# Designing an antibody against a Fis-type helix-turn-helix protein

A phenylalanine on a strand was the landmark of this site, lying among helices, loops and other strands. The target was a Fis-type helix-turn-helix protein, possibly just one domain of it, and the binder was an antibody Fv. All structures and outcomes here came from computer prediction, with no experimental check.

Target: MILDKYDRILLDALLQNGRASFAQLAKLVNLSAPAVAERVAKLEASGVITGYEAKVDLSKVGLPIQCIIELRMGSHGNQQAYDDLWKIPELIQCHRVTGDPCVIMRAAVDSMPHLEDLINRIAQFGFSKTSIVLSTAVERSLPSGHLVPQGRQESTKERKPLKARADA

Starting antibody: VH: QVQLQQSGAELVRPGTSVKVSCKASGYTFTSKNIQWIKQRPGQGLEWIGVINPNNGNIDYNANFKGKATLTADKSSSIVYMQLSSLTSDDSAVYFCARGSEKSYYAFAYWGQGTTLTVSS VL: DVVMTQTPLSLPVSLGDQASISCSSSQSLVEFPGLTNLHWYLQKPGQSPKLLIYKVSRRASGVPDRFSGSGSGTYFTLKISRVEAEDLGVYFCSQAVQQQITFGGGTKLEIK

The predicted pose of the binder on its target:
């Protein structure tokens, strides 16, 4: 599916507020609510929009500790080991990666003793390295400006050529 | 009670292979990995590798790749270590071991050891 | 590759003495603040190693409180407050970082 300017604006708005009504979205793009509903339905049917879900503050649901776990597994390509690893309930993201670690994972736990128990269970799959997340500075669904570039917004009538920066 | 029972002493010739066994009891065999450790006379301990008896995942110390082969038999609760192309440097006591409930890499349970003598 | 160095190689004692055994590593054994993968074992003659202390300072089940461990980063100590005959043997430290498990070379605790 090819996204036009309306599709990009609607998708960007839904990324900010998944509960936006078709009437709210229609005002953003100057289209009728039925036209917006048809466009959103096509985004869903095509698989551009894969679903809707609540965003949760993990600390407010008893999971104040997040960590990044790098795992190197022996016997690369052992699918049963990966299948068993994915069943660990504390894991909220799992990525098979290139390079020395086989898997990089994000987990959420309720306490330091819980983290120690999790790491002990993961150690049965290989050697791990765990980093505790101190803060999350940026969390976006897409790169900034990918759907609606800032350079397309109306600017003042005064323009001045800008040179590219020449330093590194 | 957790117990690791190893096979008996072996006297073998250079260039042959040997298979050492470690029978686990007193816990769910597939729930914990089994480690193998080498100790030459009057020397320290050397980690050989580990096998997960549930899924067959294995990790070897690089010094033992091609020397040691680990396998597990779920039906008998036995882990095997095969050593190939034996030389006098392979003469040692070999232990199987298991981690504790609180620390995977702290070996709380050890087999009694299997003495291997490679002699011409 | 993490190198574990134990000192002394041999420690002659009289029964009732205090004993102290050191283990150092070529790099930090800290996984994260509050978790360091450094363990201690005792091997008596003709026996398998026995876990004494795990994660620096935690006594394994059944280990008397005369055994204590301490240290951080790259330097660790096992102390025995009053040596008993059953404490004689070779002590090993171990670590599990850098995708391998390595042991110290051992310290023999023996009677003068």
């Amino acid at each position: 599916m090819i996204l036009d300017k309306y599709d990009r604006i609607l998708l960007d708005a839904l990324l900010q507020n998944g509960r936006a009504s078709f009437a709210q979205l229609a005002k953003l793009v100057n289209l009728s609510a039925p036209a917006v509903a048809e466009r959103v339905a096509k985004l869903e049917a095509s698989g551009v929009i894969t679903g809707y879900e609540a965003k949760v503050d993990l600390s407010k649901v008893g999971l104040p500790i997040q960590c990044i776990i790098e795992l190197r597994m022996g016997s690369h390509g052992n699918q049963q080991a990966y299948d068993d690893l994915w069943k660990i309930p504390e894991l909220i993201q799992c990525h098979r990666v290139t390079g020395d670690p086989c898997v990089i994972m994000r987990a959420a736990v309720d306490s330091m003793p819980h983290l120690e128990d999790l790491i002990n269970r993961i150690a049965q799959f290989g050697f791990s390295k765990t980093s505790i997340v101190l803060s999350t500075a940026v969390e976006r669904s897409l790169p900034s400006g990918h759907l609606v570039p800032q350079g397309r917004q109306e600017s003042t009538k005064e323009r001045k050529p800008l040179k590219a920066r020449a330093d590194a | 009670q957790v117990q690791l029972q190893q096979s008996g002493a072996e006297l073998v010739r250079p260039g042959t292979s040997v298979k050492v066994s470690c029978k686990a009891s007193g816990y769910t065999f597939t729930s914990k990995n089994i480690q193998w450790i080498k100790q030459r006379p009057g020397q320290g301990l050397e980690w050989i590798g580990v096998i997960n008896p549930n899924n067959g995942n294995i990790d070897y110390n690089a010094n033992f790749k091609g020397k040691a082969t680990l396998t597990a038999d779920k039906s008998s609760s036995i882990v095997y270590m095969q050593l190939s192309s034996l030389t006098s440097d392979d003469s040692a006591v070999y232990f199987c071991a298991r981690g504790s409930e609180k620390s995977y890499y702290a070996f709380a349970y050890w087999g009694q050891g299997t003495t291997l003598t490679v002699s011409s | 590759d993490v190198v574990m160095t134990q000192t002394p190689l041999s420690l002659p004692v009289s029964l009732g003495d205090q004993a102290s055994i050191s283990c150092s590593s070529s790099q930090s054994l800290v996984e994260f603040p509050g978790l360091t993968n450094l363990h201690w074992y005792l091997q008596k003659p003709g026996q398998s190693p026995k876990l004494l202390i795990y994660k620096v300072s935690r006594r394994a089940s059944g280990v008397p409180d005369r055994f204590s461990g301490s240290g951080s980063g790259t330097y660790f100590t096992l102390k025995i407050s009053r040596v008993e005959a059953e404490d004689l043997g070779v002590y090993f430290c171990s670590q599990a970082v850098q995708q391998q498990i390595t042991f110290g070379g051992g310290t023999k605790l023996e009677i003068k």

Numbering runs sequentially along each chain. Initially, heavy-chain Trp47 and Tyr105 and light-chain Gln99 and Ile101 surrounded that phenylalanine, target Phe127. Each round edited the current lead, beginning with this antibody.

## Round 1

Heavy-chain Asn55 to Leu and light-chain Phe32 to His brought a large predicted loss. No reliable pose emerged. Phe32, in CDR-L1, had covered target Met112, Leu115, Ile119, Thr130 and Ile132, a mostly hydrophobic patch that may suit polar histidine poorly. Asn55, in CDR-H2, had lain against target Gln80 and Ala81. Either edit could have been responsible.

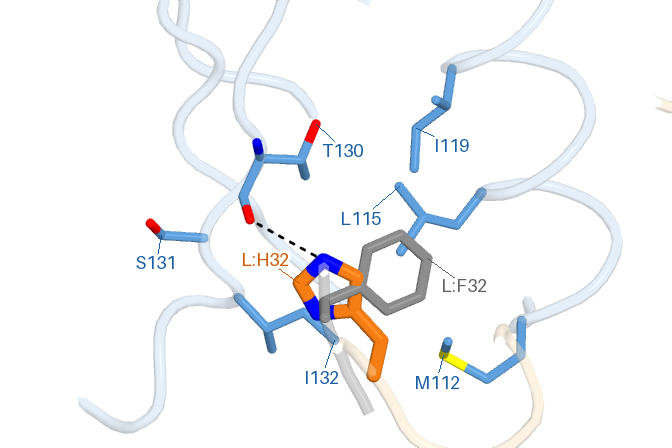
Light-chain Phe32 to His near target Met112, Leu115, Ile119 and Ile132, with the old side chain gray, the new orange and target residues blue. Dashes in these pictures mark polar contacts in a single prediction; some don't hold up in repeat predictions, and the text doesn't count them.

## Round 2

Heavy-chain Tyr104 to Gln and light-chain Gln98 to Thr gave a predicted gain. In CDR-H3, Gln104 kept the backbone hydrogen bond to target Asn120 and the packing on Ala123, but left Gln124. In CDR-L3, Thr98 grazed target Phe127, and neighbouring Gln99 gained a hydrogen bond to target Arg72. Smaller side chains may have let the loops settle better. This became the current lead.

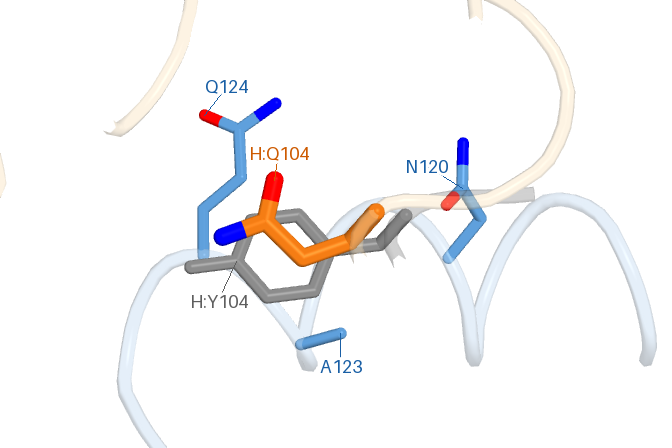
Heavy-chain Tyr104 to Gln beside target Asn120, Ala123 and Gln124.

## Round 3

Heavy-chain Asn57 to Trp and Lys102 to Pro, with light-chain Val97 to Gly, produced a predicted gain. Asn57 had touched target Ala81 and bonded to the Phe125 backbone. Trp57 instead hydrogen-bonded to the target Met73 backbone and spread across Met73, Gln124, Phe125 and Gly126. Pro102 and Gly97 made only faint contact. The broad indole ring was a plausible, though unisolated, cause. All three edits were carried forward.

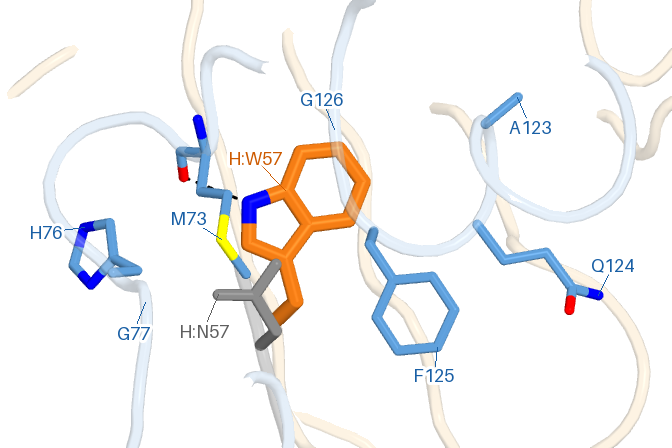
Heavy-chain Asn57 to Trp near target Met73, Gln124, Phe125 and Gly126.

## Round 4

With heavy-chain Ser31 to Asn, Asn33 to Asp and Gly56 to Leu, the predicted loss was large. The complex could not be placed with confidence. Asn33, in CDR-H1, had hydrogen-bonded to the target Gln124 backbone, and aspartate lacks its donor group. Leucine might also have strained CDR-H2.

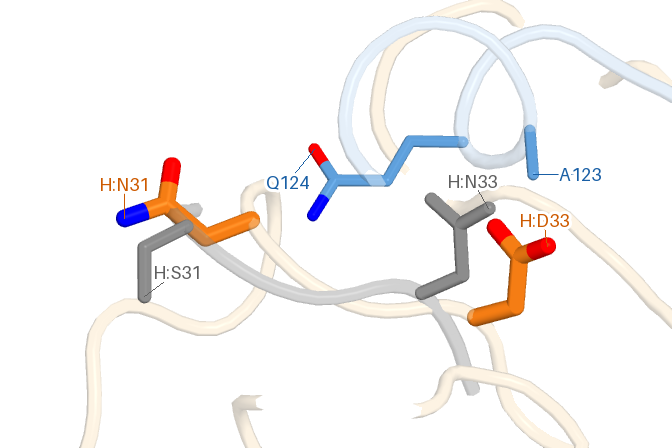
Heavy-chain Asn33 to Asp and Ser31 to Asn beside target Ala123 and Gln124.

## Round 5

Heavy-chain Lys32 to Leu and Tyr105 to Asp, with light-chain Ile101 to Tyr, left the prediction essentially unchanged. Asp105 gave up tyrosine's contacts with target Ala123 and Phe127, while Leu32 stayed peripheral. Tyr101 still packed on target Phe127, perhaps compensating with its larger ring. The edits were not kept.

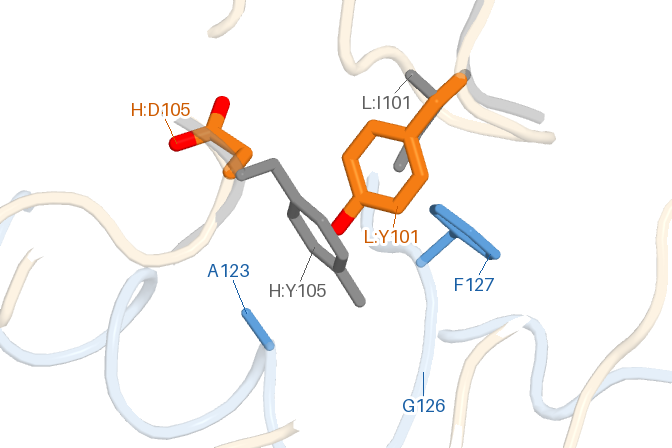
Heavy-chain Tyr105 to Asp and light-chain Ile101 to Tyr around target Ala123, Gly126 and Phe127.

## Round 6

Heavy-chain Ser31 to Phe, with light-chain Lys55 to Leu and Arg58 to His, caused a large predicted loss. The salt bridges from CDR-L2 to target Glu116 vanished, as did the backbone hydrogen bond from heavy-chain position 31 to target Gln124. Leaving the glutamate without a positive partner probably contributed.

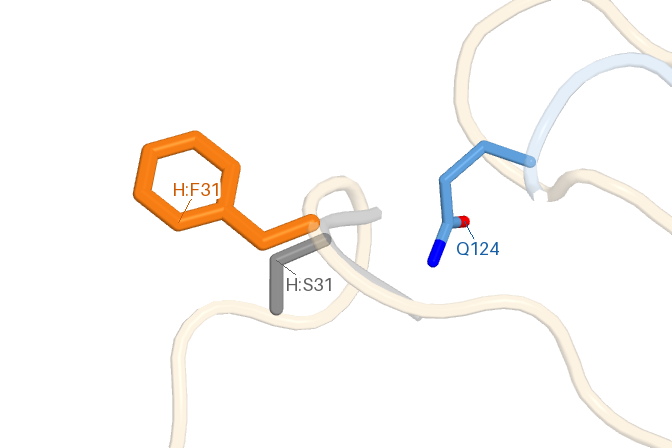
Heavy-chain Ser31 to Phe beside target Gln124.

## Round 7

Heavy-chain Asn33 to Gly and Ser103 to Lys, plus light-chain Gly34 to Ala, led to a large predicted loss. The pose became uncertain. Ser103 and Gly34 had scarcely met the target, whereas Asn33 had bonded and packed against target Gln124. Glycine could do neither through a side chain, making that edit the likeliest cause.

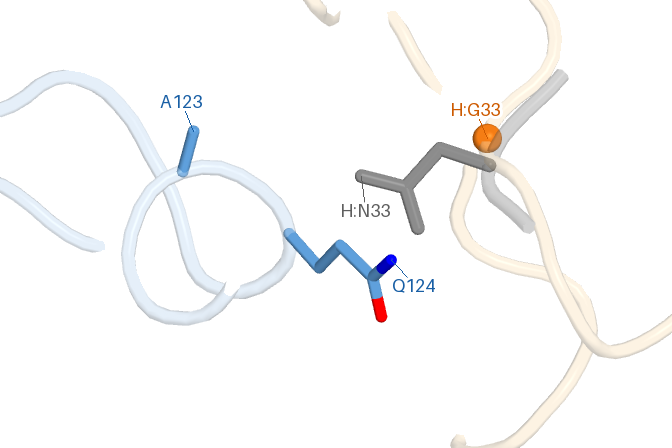
Heavy-chain Asn33 to Gly beside target Ala123 and Gln124.

## Round 8

Heavy-chain Asp59 to Phe, with light-chain Gly97 to Trp and Thr98 to Ile, made no appreciable predicted difference. Phe59 turned marginal contact into packing on target Arg72, Met73, Gly74 and Phe127, and Trp97 bonded to the target Ser128 backbone. Ile98, however, lost threonine's hold on target Ser128 and Lys129. These effects may have cancelled, and the current lead stayed.

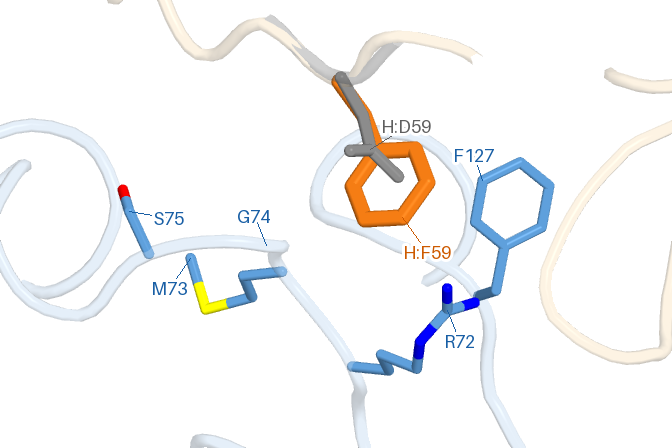
Heavy-chain Asp59 to Phe near target Arg72, Met73, Gly74 and Phe127.

## Round 9

Heavy-chain Ser31 to Asn and Tyr105 to Phe, with light-chain Gly34 to Ser, yielded a predicted gain. Phe105 still packed on target Ala123 and Phe127, without tyrosine's hydrogen bond to the Ala123 backbone. Asn31 lost its predecessor's bond to target Gln124, and Ser34 remained marginal. Meanwhile, heavy-chain Asn55 gained a bond to the target Gln124 backbone and packing on Phe125, so the benefit may have been indirect. This variant became the current lead.

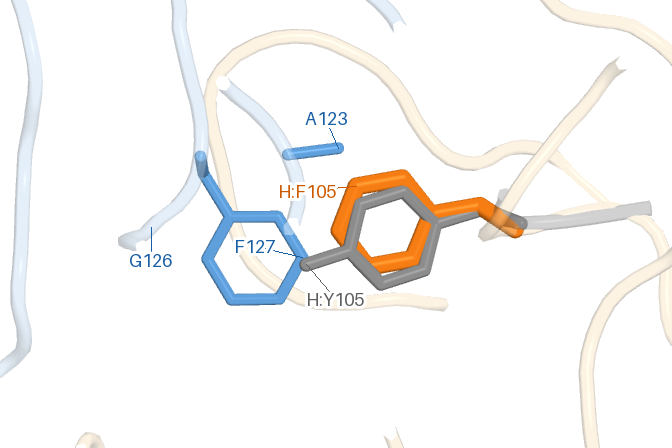
Heavy-chain Tyr105 to Phe beside target Ala123, Gly126 and Phe127.

## Round 10

For heavy-chain Ile58 to Leu with light-chain Gly97 to Lys and Thr98 to Gly, the result was a large predicted loss. Leu58 remained marginal, Lys97 found no steady partner, and Gly98 no longer packed on target Lys129. Heavy-chain Asn33 and Asn55 also lost their bonds to the target backbone, suggesting a wider shift.

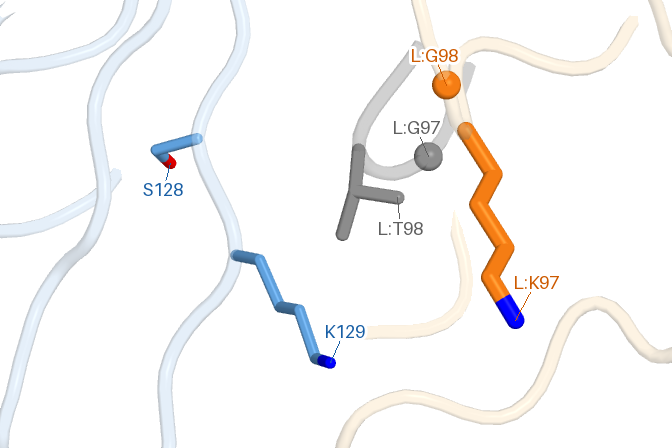
Light-chain Thr98 to Gly and Gly97 to Lys near target Ser128 and Lys129.

## Round 11

Heavy-chain Ile58 to Trp, with light-chain Pro33 to Ile and Arg58 to Gly, incurred a large predicted loss. Trp58 added packing on target Gly74 and Ser75 and hydrogen bonds to Ser75. But Ile33 lost proline's light touch on target Met112, and Gly58 surrendered the salt bridge to target Glu116, which may have outweighed the new contacts.

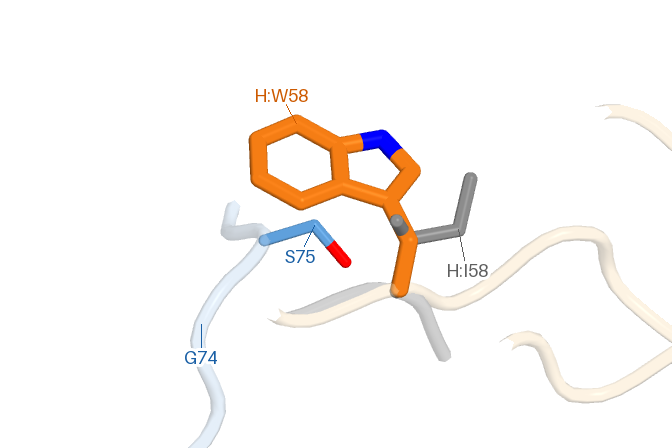
Heavy-chain Ile58 to Trp beside target Gly74 and Ser75.

## Round 12

Heavy-chain Trp57 to Asn and Gln104 to Tyr restored two starting residues, at a large predicted loss. No dependable pose remained. Asparagine could hardly replace tryptophan's coverage of target Met73 and Gln124 through Phe127, although the paired reversal left each position's share unknown.

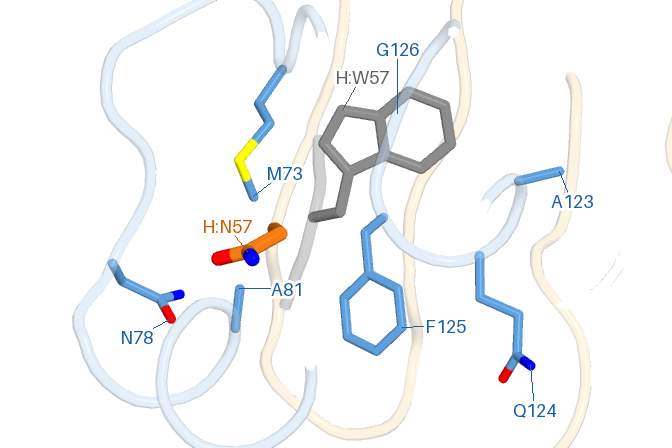
Heavy-chain Trp57 to Asn, laid onto the earlier design's pose, near target Met73, Gln124, Phe125 and Gly126.

## Round 13

Heavy-chain Phe105 to Tyr, with light-chain Gln99 to Leu and Ile101 to Leu, registered a large predicted loss. Tyr105 regained its bond to the target Ala123 backbone, Leu99 packed on target Arg72, and Leu101 stayed on target Phe127. Those contacts did not explain the outcome. Elsewhere, heavy-chain Trp57 left target Phe127 and Asn55 left Gln124 and Phe125, which may have mattered more.

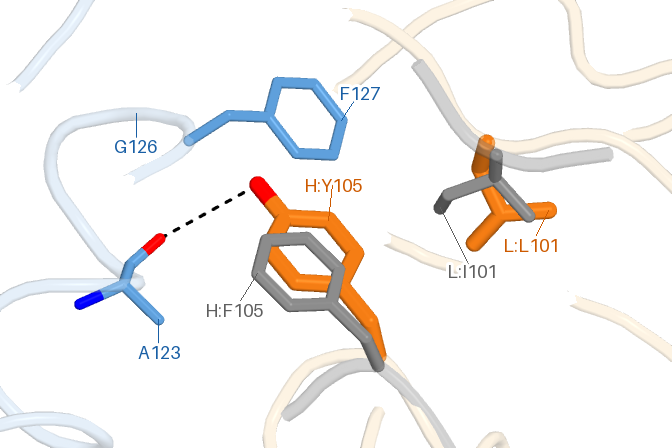
Heavy-chain Phe105 to Tyr and light-chain Ile101 to Leu around target Ala123, Gly126 and Phe127.

## Round 14

Heavy-chain Asn55 to Asp and light-chain Pro33 to Val resulted in a predicted loss. Asp55 kept target Ala81 and gained a backbone bond to Asn78, but let go of Gln124 and Phe125. Val33 made no steady contact. Like leucine in round 1, aspartate lacks a side-chain hydrogen-bond donor, a possible shared drawback.

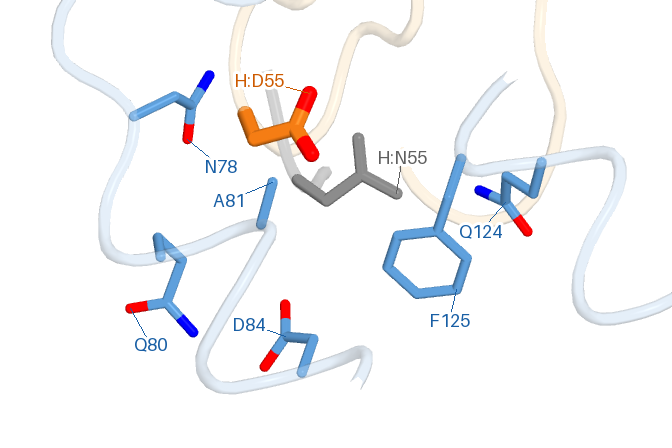
Heavy-chain Asn55 to Asp near target Asn78, Ala81, Gln124 and Phe125.

## Round 15

Light-chain Phe32 to Ile and Ser34 to Pro were about neutral in the prediction. Of the patch that phenylalanine had covered, Ile32 retained only target Ile132. Pro34 stayed peripheral, and light-chain Lys55 added packing on target Glu116. A smaller hydrophobic residue therefore seemed tolerable at position 32, at least in this pairing. The current lead was retained.

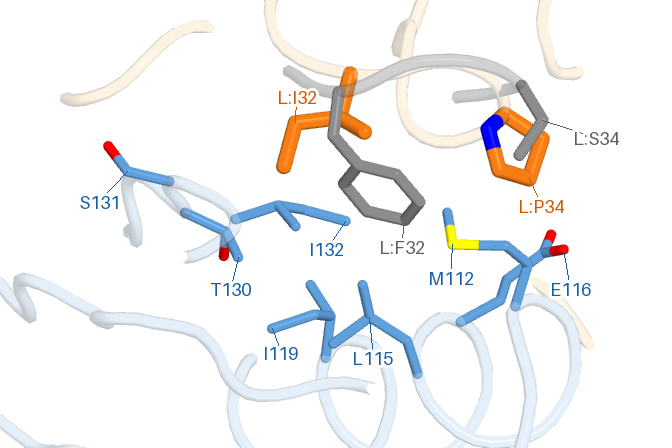
Light-chain Phe32 to Ile and Ser34 to Pro near target Met112, Glu116, Ile119 and Ile132.

## Round 16

Light-chain Glu31 to Lys and Arg58 to Asn ended in a large predicted loss. Neither new residue held the target steadily. Glu31 had hydrogen-bonded to the target Thr130 backbone, and Arg58 had paired with target Glu116. As in rounds 6 and 11, removing the arginine's charge was a likely contributor.

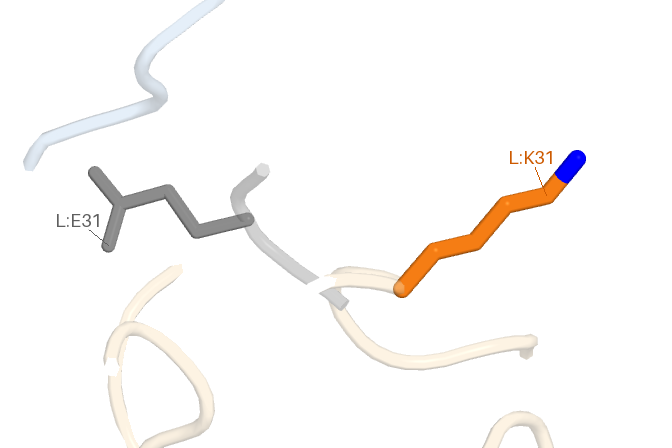
Light-chain Glu31 to Lys, with the old binder laid onto the new pose and no target residue close enough to draw.

## Round 17

Heavy-chain Asn33 to Asp, with light-chain Gly97 to Ser and Ile101 to Glu, showed a large predicted loss. No convincing complex formed. Asp33 removed the likely donor to the target Ala123 backbone, and Glu101 put a charge where isoleucine had packed on target Phe127. Both were plausible penalties.

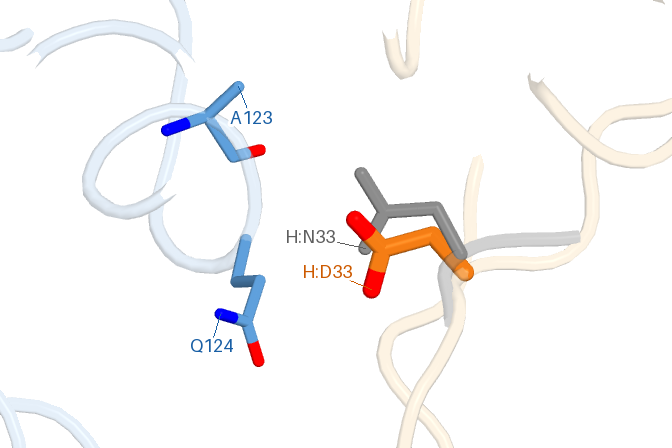
Heavy-chain Asn33 to Asp, laid onto the earlier design's pose, beside target Ala123 and Gln124.

## The resulting design

The round 9 design was the best overall, with a confidently modelled interface and a large predicted gain over the start. It carried heavy-chain Asn31, Trp57, Pro102, Gln104 and Phe105, and light-chain Ser34, Gly97 and Thr98.

Final antibody: VH: QVQLQQSGAELVRPGTSVKVSCKASGYTFTNKNIQWIKQRPGQGLEWIGVINPNNGWIDYNANFKGKATLTADKSSSIVYMQLSSLTSDDSAVYFCARGSEPSQFAFAYWGQGTTLTVSS VL: DVVMTQTPLSLPVSLGDQASISCSSSQSLVEFPSLTNLHWYLQKPGQSPKLLIYKVSRRASGVPDRFSGSGSGTYFTLKISRVEAEDLGVYFCSQAGTQQITFGGGTKLEIK

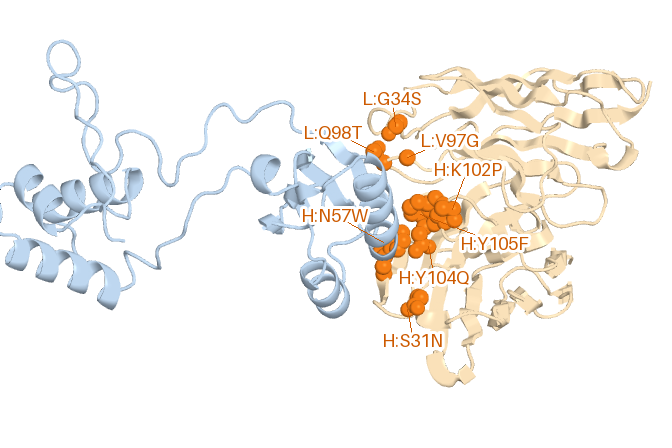
The whole final complex, with the target pale blue, the binder pale orange and side chains that differ from the start as orange spheres.

## What the target wanted

Because edits always came in groups, each preference remained an inference. The predictions favored hydrophobic cover around target Phe127, from heavy-chain Trp47, Trp57 and Phe105 and light-chain Ile101, with Trp57 also spanning target Met73 and Phe125. The patch around target Ile119 and Ile132 accepted light-chain Phe32 or the smaller isoleucine.

Among polar groups, the predictions favored neutral amides at heavy-chain 33 and 55, facing the backbone of target Ala123 and Gln124, and positive charge facing target Glu116, especially light-chain Arg58. The best design also kept light-chain Glu31 on the target Thr130 backbone and the CDR-H3 backbone on target Asn120.

The predictions argued against replacing heavy-chain Asn33 or Asn55 or light-chain Arg58, since every variant that did so fared worse. They also gave no support to adding bulk just to make more contacts, particularly at the expense of these polar anchors.